# A helical minibinder against 7,8-dihydroneopterin aldolase

The starting design is a 93-residue minibinder that lays two helices across bacterial 7,8-dihydroneopterin aldolase, an enzyme of folate synthesis.

Target sequence: MHDKIHIKDLLLRTIIGINEEERRNRQDVLINIVLFADTRAAGASDAIEDAVNYRTITKRIIQLVENSSFFLVERLAAEIAAICLDDPRVTAADVRVEKPGALRFARSVGVEIHREREAL

Starting binder: GAHREYVASLLAEEQSDWKPLKPDHDAHAVELDARLVELARQLADGGLSGEERDRLEGQQASTQAKADVKSEVMPRNIPAMREFFADLERQLQ

Here is the predicted structure of the unmutated complex.
Amino acid sequence: MHDKIHIKDLLLRTIIGINEEERRNRQDVLINIVLFADTRAAGASDAIEDAVNYRTITKRIIQLVENSSFFLVERLAAEIAAICLDDPRVTAADVRVEKPGALRFARSVGVEIHREREAL
Amino acid sequence: GAHREYVASLLAEEQSDWKPLKPDHDAHAVELDARLVELARQLADGGLSGEERDRLEGQQASTQAKADVKSEVMPRNIPAMREFFADLERQLQ
Repeated sequence: MHDKIHIKDLLLRTIIGINEEERRNRQDVLINIVLFADTRAAGASDAIEDAVNYRTITKRIIQLVENSSFFLVERLAAEIAAICLDDPRVTAADVRVEKPGALRFARSVGVEIHREREAL
Repeated sequence: GAHREYVASLLAEEQSDWKPLKPDHDAHAVELDARLVELARQLADGGLSGEERDRLEGQQASTQAKADVKSEVMPRNIPAMREFFADLERQLQ
């Protein structure tokens, strides 16, 4: 069983995209994440050190995104997923990155990726 | 012991590394609103060619989508940060 931890509607600003205007102007990116983890130890102990530290994960994501200037949302999503998987309790992550209003007449356009911790 | 040290390290990280998000989002919301007002003024111009109107309408749709998303999610980001700090404070009590 893989419990889910949701980080919903994390709205940040960054340089993202290929075209000239996007290179010069920060735009919103809407980020939605699911962290897959076993939460039973934290649930049993009620001890914060047993829990996935989603606050630290989120802080690192904010720092990455706001200081980045990637061309592709795929690359940004992959970097976010890598941060999620740095926590040893996180076994997989779903990461969705959307650019509001970046496609005419669509609310947004973006990518959703799934990344798993590789078995050793 | 270890519990208190862990919570204290989260607070120290927050105080040293976090940037305020609300002022930047507020400024951007004002910019989006101002852009929508200007686009409405330009679209009211009776002298527009069809090509000019199409371009402005596309910019209007794009800007409106950005404004809509911004207005839907801004309060949620601020409450989440407030909850984060409140939780850290409770752990140190």

Helix 1 runs from the target's Ile48 and Lys59 to the strand carrying Leu11, Leu12 and Arg13. Helix 2 covers the target's loop from Pro100 to Arg107 and forms salt bridges with its Asp9, Asp28 and Arg107.

Nothing here is measured: all structures and outcomes are computational predictions. Each mutant carries two binder mutations and is compared with the parent, the best design so far.

## The two contact helices

The mutant with Ala65 to Val and Val73 to Arg is predicted to be a far weaker hit than the parent. In the parent, Ala65 rests against target Arg107, and Val73 against target Asp9 and Leu11. The mutant cannot be placed reliably on the target, so any explanation is tentative: a branched valine may crowd the loop, or a long, charged arginine may fit poorly over the leucine.

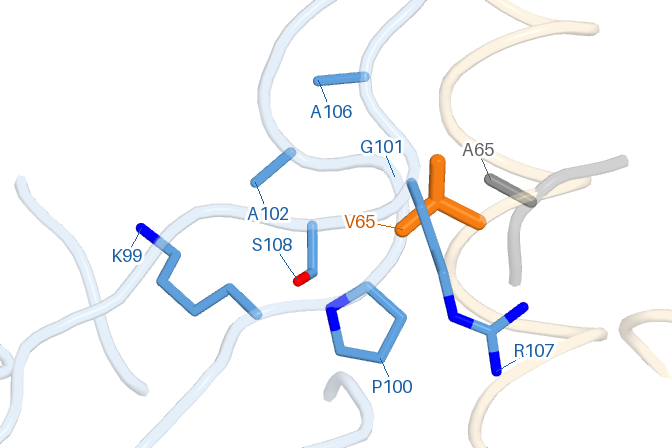
Ala65 to Val near target Pro100, Ala106 and Arg107, with the mutant laid onto the parent's pose (old side chain gray, new one orange, target residues blue). These views use one predicted model apiece and draw its polar contacts as dashes; only those that persist from model to model count as bonds in the text.

Lys19 to Arg with Asp24 to Glu is modelled as roughly neutral for binding. Glu24 keeps the aspartate's salt bridges to target Arg13 and Arg26. Arg19, replacing a lysine with no lasting contact, pairs with target Glu66. However, each new side chain also nears a like charge, and binder Asp17 loses its bridge to target Lys59, so gains and losses may cancel. The parent stays.

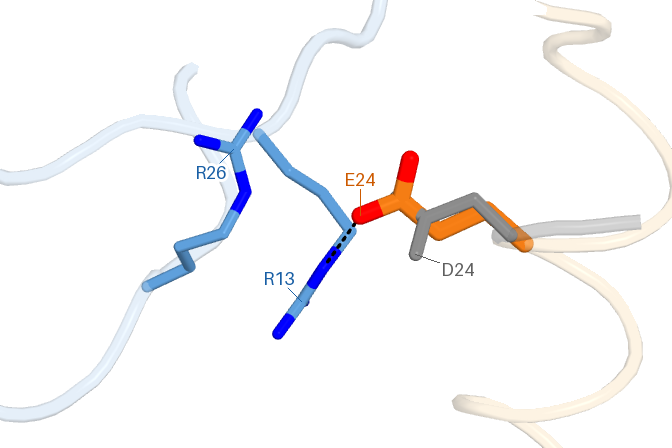
Asp24 to Glu, with target Arg13 and Arg26.

With Leu21 to Tyr and Ala61 to Ser, predicted affinity improves. Tyr21 trades the leucine's packing on target Leu12 and Ile62 for a hydrogen bond to the backbone of target Leu11. Ser61 still touches target Phe105 and now bonds to its backbone too. Both hydroxyls plausibly satisfy exposed backbone groups, though their shares cannot be separated. This mutant becomes the parent.

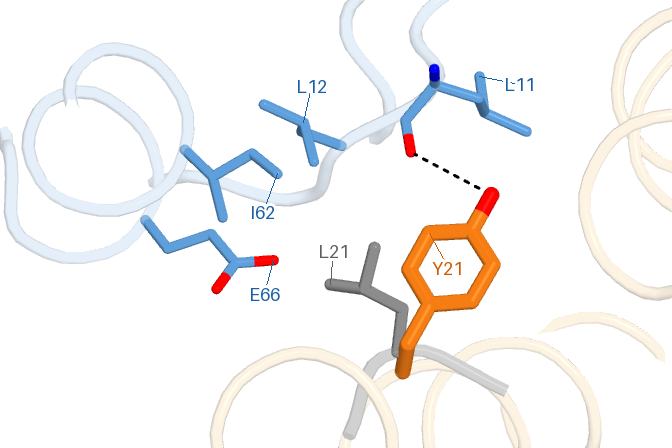
Leu21 to Tyr, with target Leu11, Leu12, Ile62 and Glu66.

## Around the target's Leu11 and Arg13

The mutant combining His25 to Gln and Val69 to Ile is expected to bind far more weakly than the parent. His25 lies against target Leu11, Leu12 and Arg13 and bonds to the Leu11 backbone, whereas Gln25 holds no stable contact. Binder Tyr21 and Asp24 lose their polar links as well. Ile69 touches target Pro100 and Arg107 just as valine does, so suspicion falls on the missing ring.

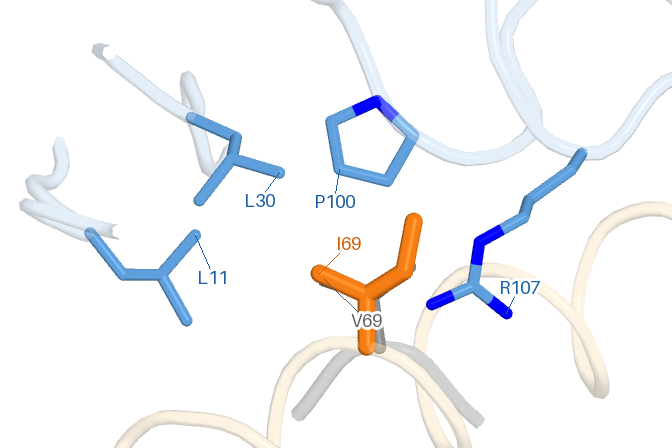
Val69 to Ile, with target Leu11, Leu30, Pro100 and Arg107.

His25 to Gln, now with His28 to Asn, seems to hurt predicted binding badly. Asn28 keeps the histidine's contact with target Arg13 and adds a hydrogen bond. Gln25 again disengages, and the same links from Tyr21 and Asp24 vanish. The repetition suggests that the flat His25 ring seats this stretch of helix 1.

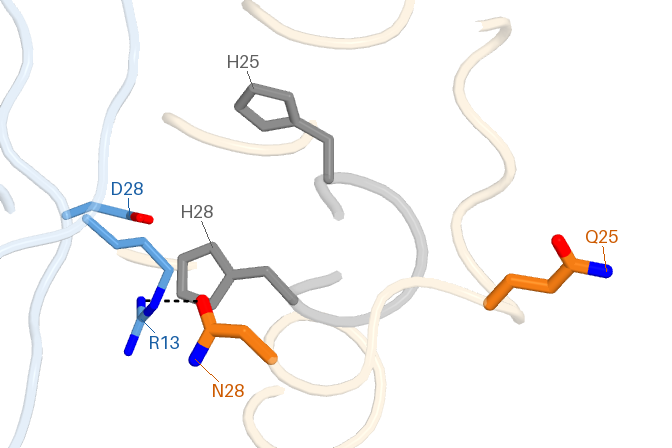
His25 to Gln and His28 to Asn near target Arg13 and Asp28, with the old binder laid onto the new pose.

A binder with His28 to Glu and Glu57 to Met is computed to be a much weaker hit. Glu28 adds a salt bridge to target Arg13 but also approaches target Asp28, where repulsion may outweigh the gain. Position 57 only grazes target Phe105 with either side chain. Farther along helix 2, Asn77 loses a backbone hydrogen bond with target Asp9, and Phe84 leaves target Arg55.

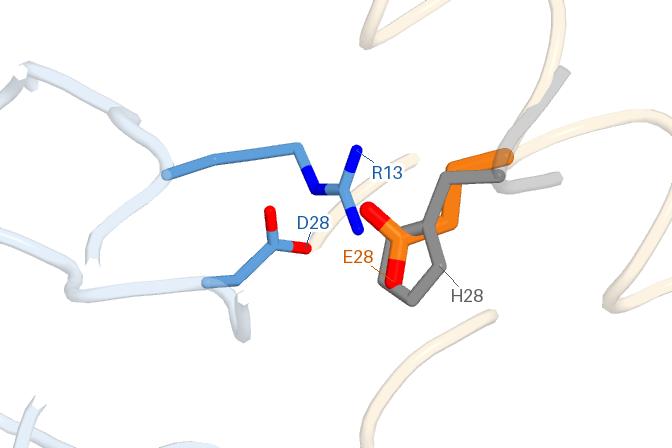
His28 to Glu, with target Arg13 and Asp28.

Tyr21 to Ile together with Lys70 to Ile is predicted to be strongly unfavorable for binding. Ile21 has no hydroxyl to offer the target's Leu11 backbone. Ile70 escapes the lysine's proximity to target Arg13 but gives up its salt bridge to target Asp28. Both isoleucines hardly reach the target, so little apparently replaces the lost polar contacts.

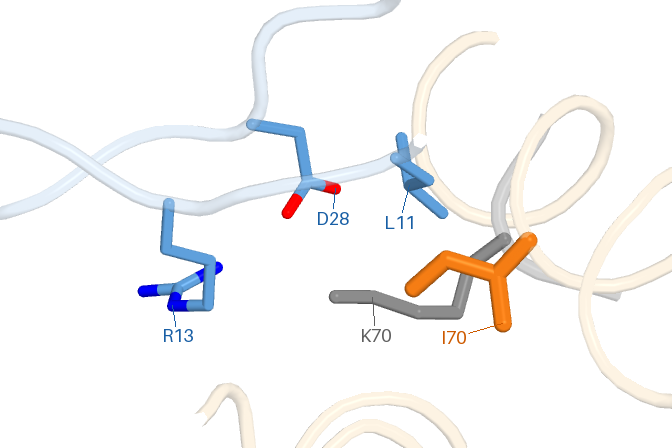
Lys70 to Ile, with target Leu11, Arg13 and Asp28.

## The target's Pro100 loop and neighboring strands

For Gly58 to Tyr with Val69 to Tyr, modelled affinity is severely compromised. Where glycine only brushes the loop, Tyr58 meets target Arg104 and bonds to the backbone of target Ala102. Tyr69 extends beyond the valine's contacts to target Leu30, Glu98 and Ser108. Yet binder Ser61 loses target Phe105, and Ser62 stops packing on target Gly101. The large rings may prop the helix away from the loop.

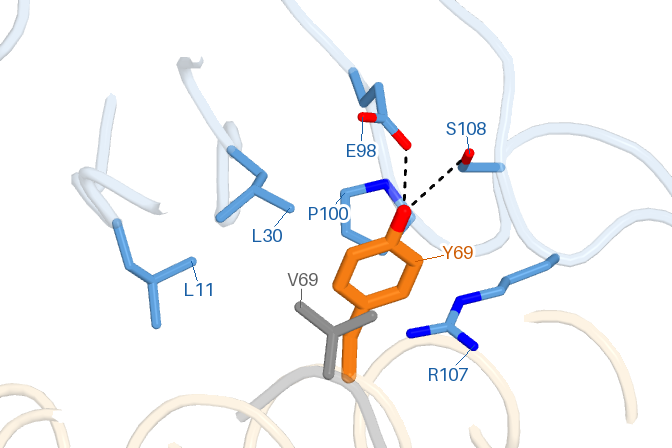
Val69 to Tyr, with target Leu11, Leu30, Glu98, Pro100, Arg107 and Ser108.

The mutant with Lys70 to Leu and Arg76 to Ala is a weaker predicted binder than the parent. Leu70 settles on target Leu11, but the salt bridges to target Asp28 and Asp9 are both gone. The pose shifts, with Tyr21 moving onto target Lys59 and Ile62 and Asp24 leaving its arginine partners. The two basic residues may help hold the binder in register.

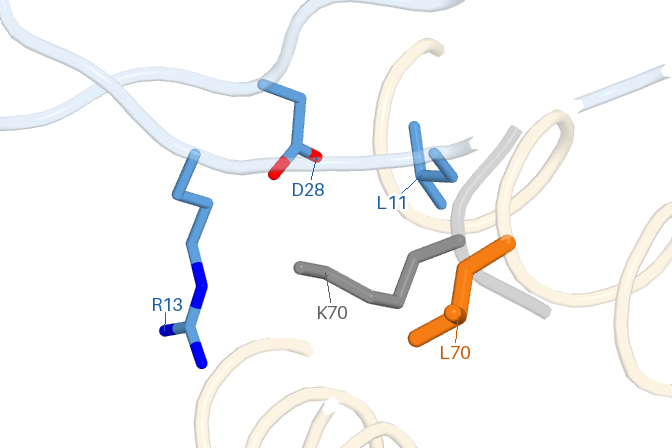
Lys70 to Leu, with target Leu11, Arg13 and Asp28.

His25 to Asp with Ser62 to Asn appears to do heavy damage to computed binding. Despite its complementary charge, Asp25 only skims target Arg13 and abandons both target leucines. Asn62 still touches target Gly101 but lacks the serine's backbone hydrogen bond. Either loss could matter, and Tyr21 again loses its bond when His25 is replaced.

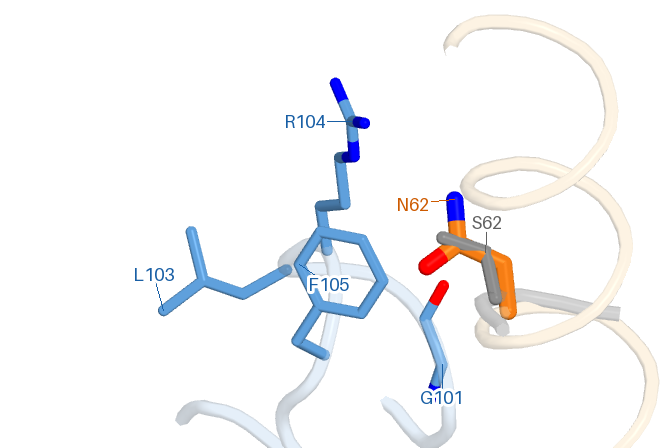
Ser62 to Asn, with target Gly101, Leu103, Arg104 and Phe105.

## The target's arginines and the face of helix 2

The binder carrying Asp24 to His and Glu72 to Asp is predicted to be a weaker hit. His24 packs and hydrogen bonds with target Arg13, but forms neither of the aspartate's salt bridges. The shorter Asp72 still pairs with target Arg107, although binder Arg76 and Asn77 let go of target Asp9. The cost could come from either helix.

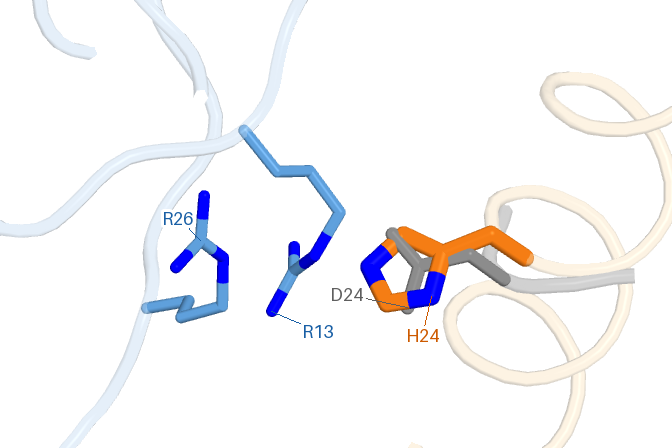
Asp24 to His, with target Arg13 and Arg26.

Asp54 to Asn with Phe84 to Leu is expected to be about neutral for binding, and the parent is kept. Position 54 is at the fringe of target Arg104 with or without its charge. Leu84 leans on target Arg55 as the phenylalanine does, suggesting that this contact needs no aromatic ring.

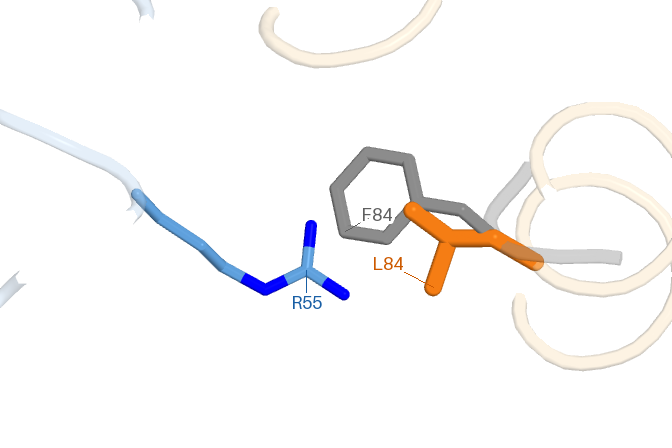
Phe84 to Leu, with target Arg55.

With His28 to Tyr and Val73 to Phe, predicted affinity falls. Both rings keep the old contacts and reach further, Tyr28 to target Asp28 and Phe73 to target Leu30. Meanwhile, binder His25 loses its backbone hydrogen bond and Lys66 leaves target Gly101. The added bulk may disturb the fit, but the contacts give no clear explanation.

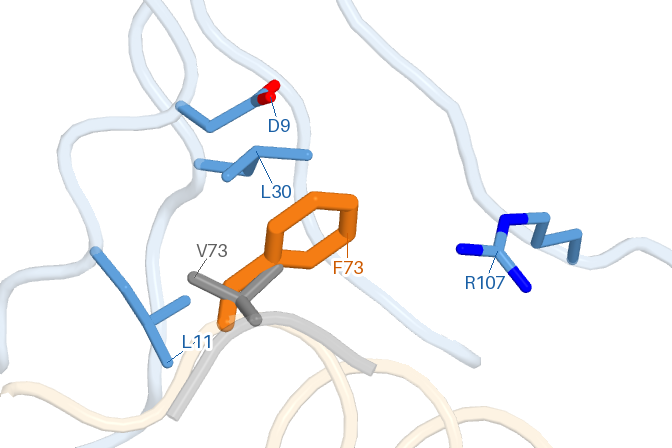
Val73 to Phe, with target Asp9, Leu11, Leu30 and Arg107.

The mutant with Asp24 to Asn and Glu72 to Lys is modelled to bind less well than the parent. Neither new residue engages the target consistently, and the salt bridges to target Arg13, Arg26 and Arg107 disappear. Neutralizing one acid and reversing the other probably suits this arginine-rich surface poorly.

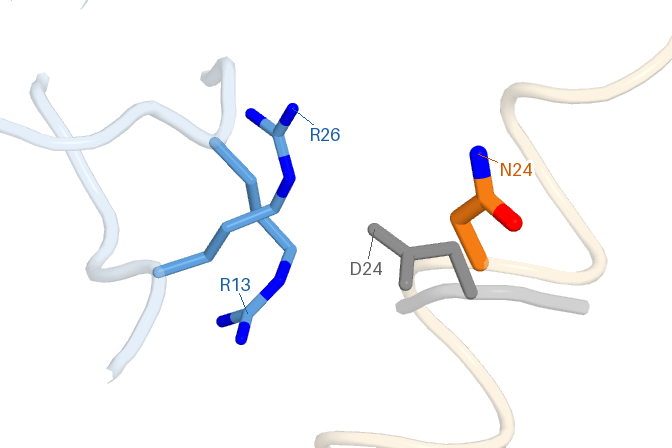
Asp24 to Asn, with target Arg13 and Arg26.

Val69 to Leu with Glu72 to Gln seems to hurt predicted binding. Leu69 stays on target Pro100 but exchanges target Arg107 for Leu30. Gln72 reduces the salt bridge with that arginine to a hydrogen bond. Both mutations thus loosen the hold on the same target side chain, a likely source of the decline.

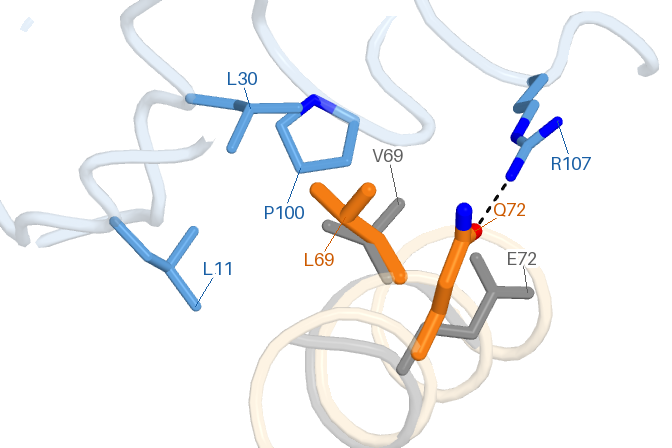
Val69 to Leu and Glu72 to Gln, with target Leu11, Leu30, Pro100 and Arg107.

The binder with Val69 to Ile and Pro75 to Ala is predicted to be a far stronger hit, and it becomes the parent. Ile69 keeps the valine's contacts with target Pro100 and Arg107, and position 75 stays off the target. The contacts do not explain the gain: His25 and Asn77 even lose backbone hydrogen bonds, and Val73 leaves target Asp9. Isoleucine may fill the space better, or removing a proline may steady helix 2, but neither mutation is tested alone.

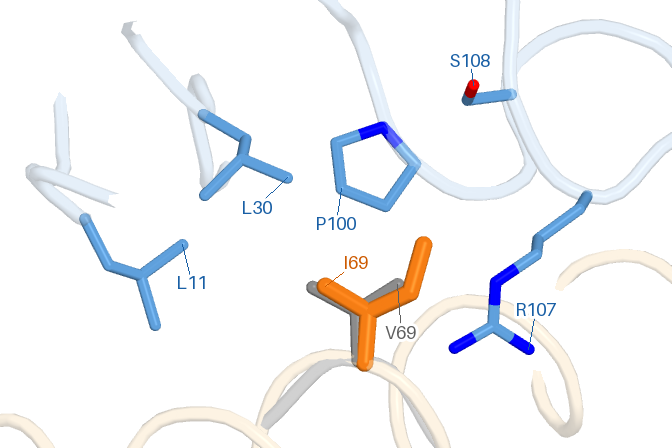
Val69 to Ile, with target Leu11, Leu30, Pro100, Arg107 and Ser108.

## The interface as a whole

The best design carries Leu21 to Tyr, Ala61 to Ser, Val69 to Ile and Pro75 to Ala. It has a confidently modelled interface and is predicted to bind far better than the start.

Final binder: GAHREYVASLLAEEQSDWKPYKPDHDAHAVELDARLVELARQLADGGLSGEERDRLEGQQSSTQAKADIKSEVMARNIPAMREFFADLERQLQ

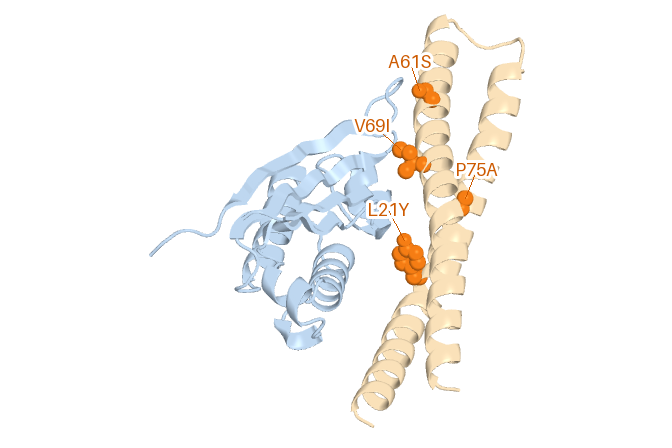
The final complex, with the target pale blue, the binder pale orange and the side chains that differ from the start as orange spheres.

Because the mutations come in pairs, preferences at single positions are inferences. On helix 1, the predictions favor His25 lying against target Leu11, Leu12 and Arg13, with its packing apparently more important than its hydrogen bond. They also favor Tyr21 bonding to that strand's backbone, histidine kept at 28, and an acid at 24, either Asp or Glu, for target Arg13 and Arg26.

On helix 2, they favor serines at 61 and 62 for the target's loop backbone, a small Ala65, and compact branched side chains at 69 and 73, over target Pro100 and Leu11. Glu72, Lys70 and Arg76 supply opposite charges to target Arg107, Asp28 and Asp9. The best design also has alanine in place of the helical proline at 75, while positions 54 and 84 look tolerant.

The predictions argue against replacing His25 with Gln or Asp, giving up these salt bridges, placing an acid beside target Asp28, or adding large rings along the face of helix 2, even when they touch more of the target.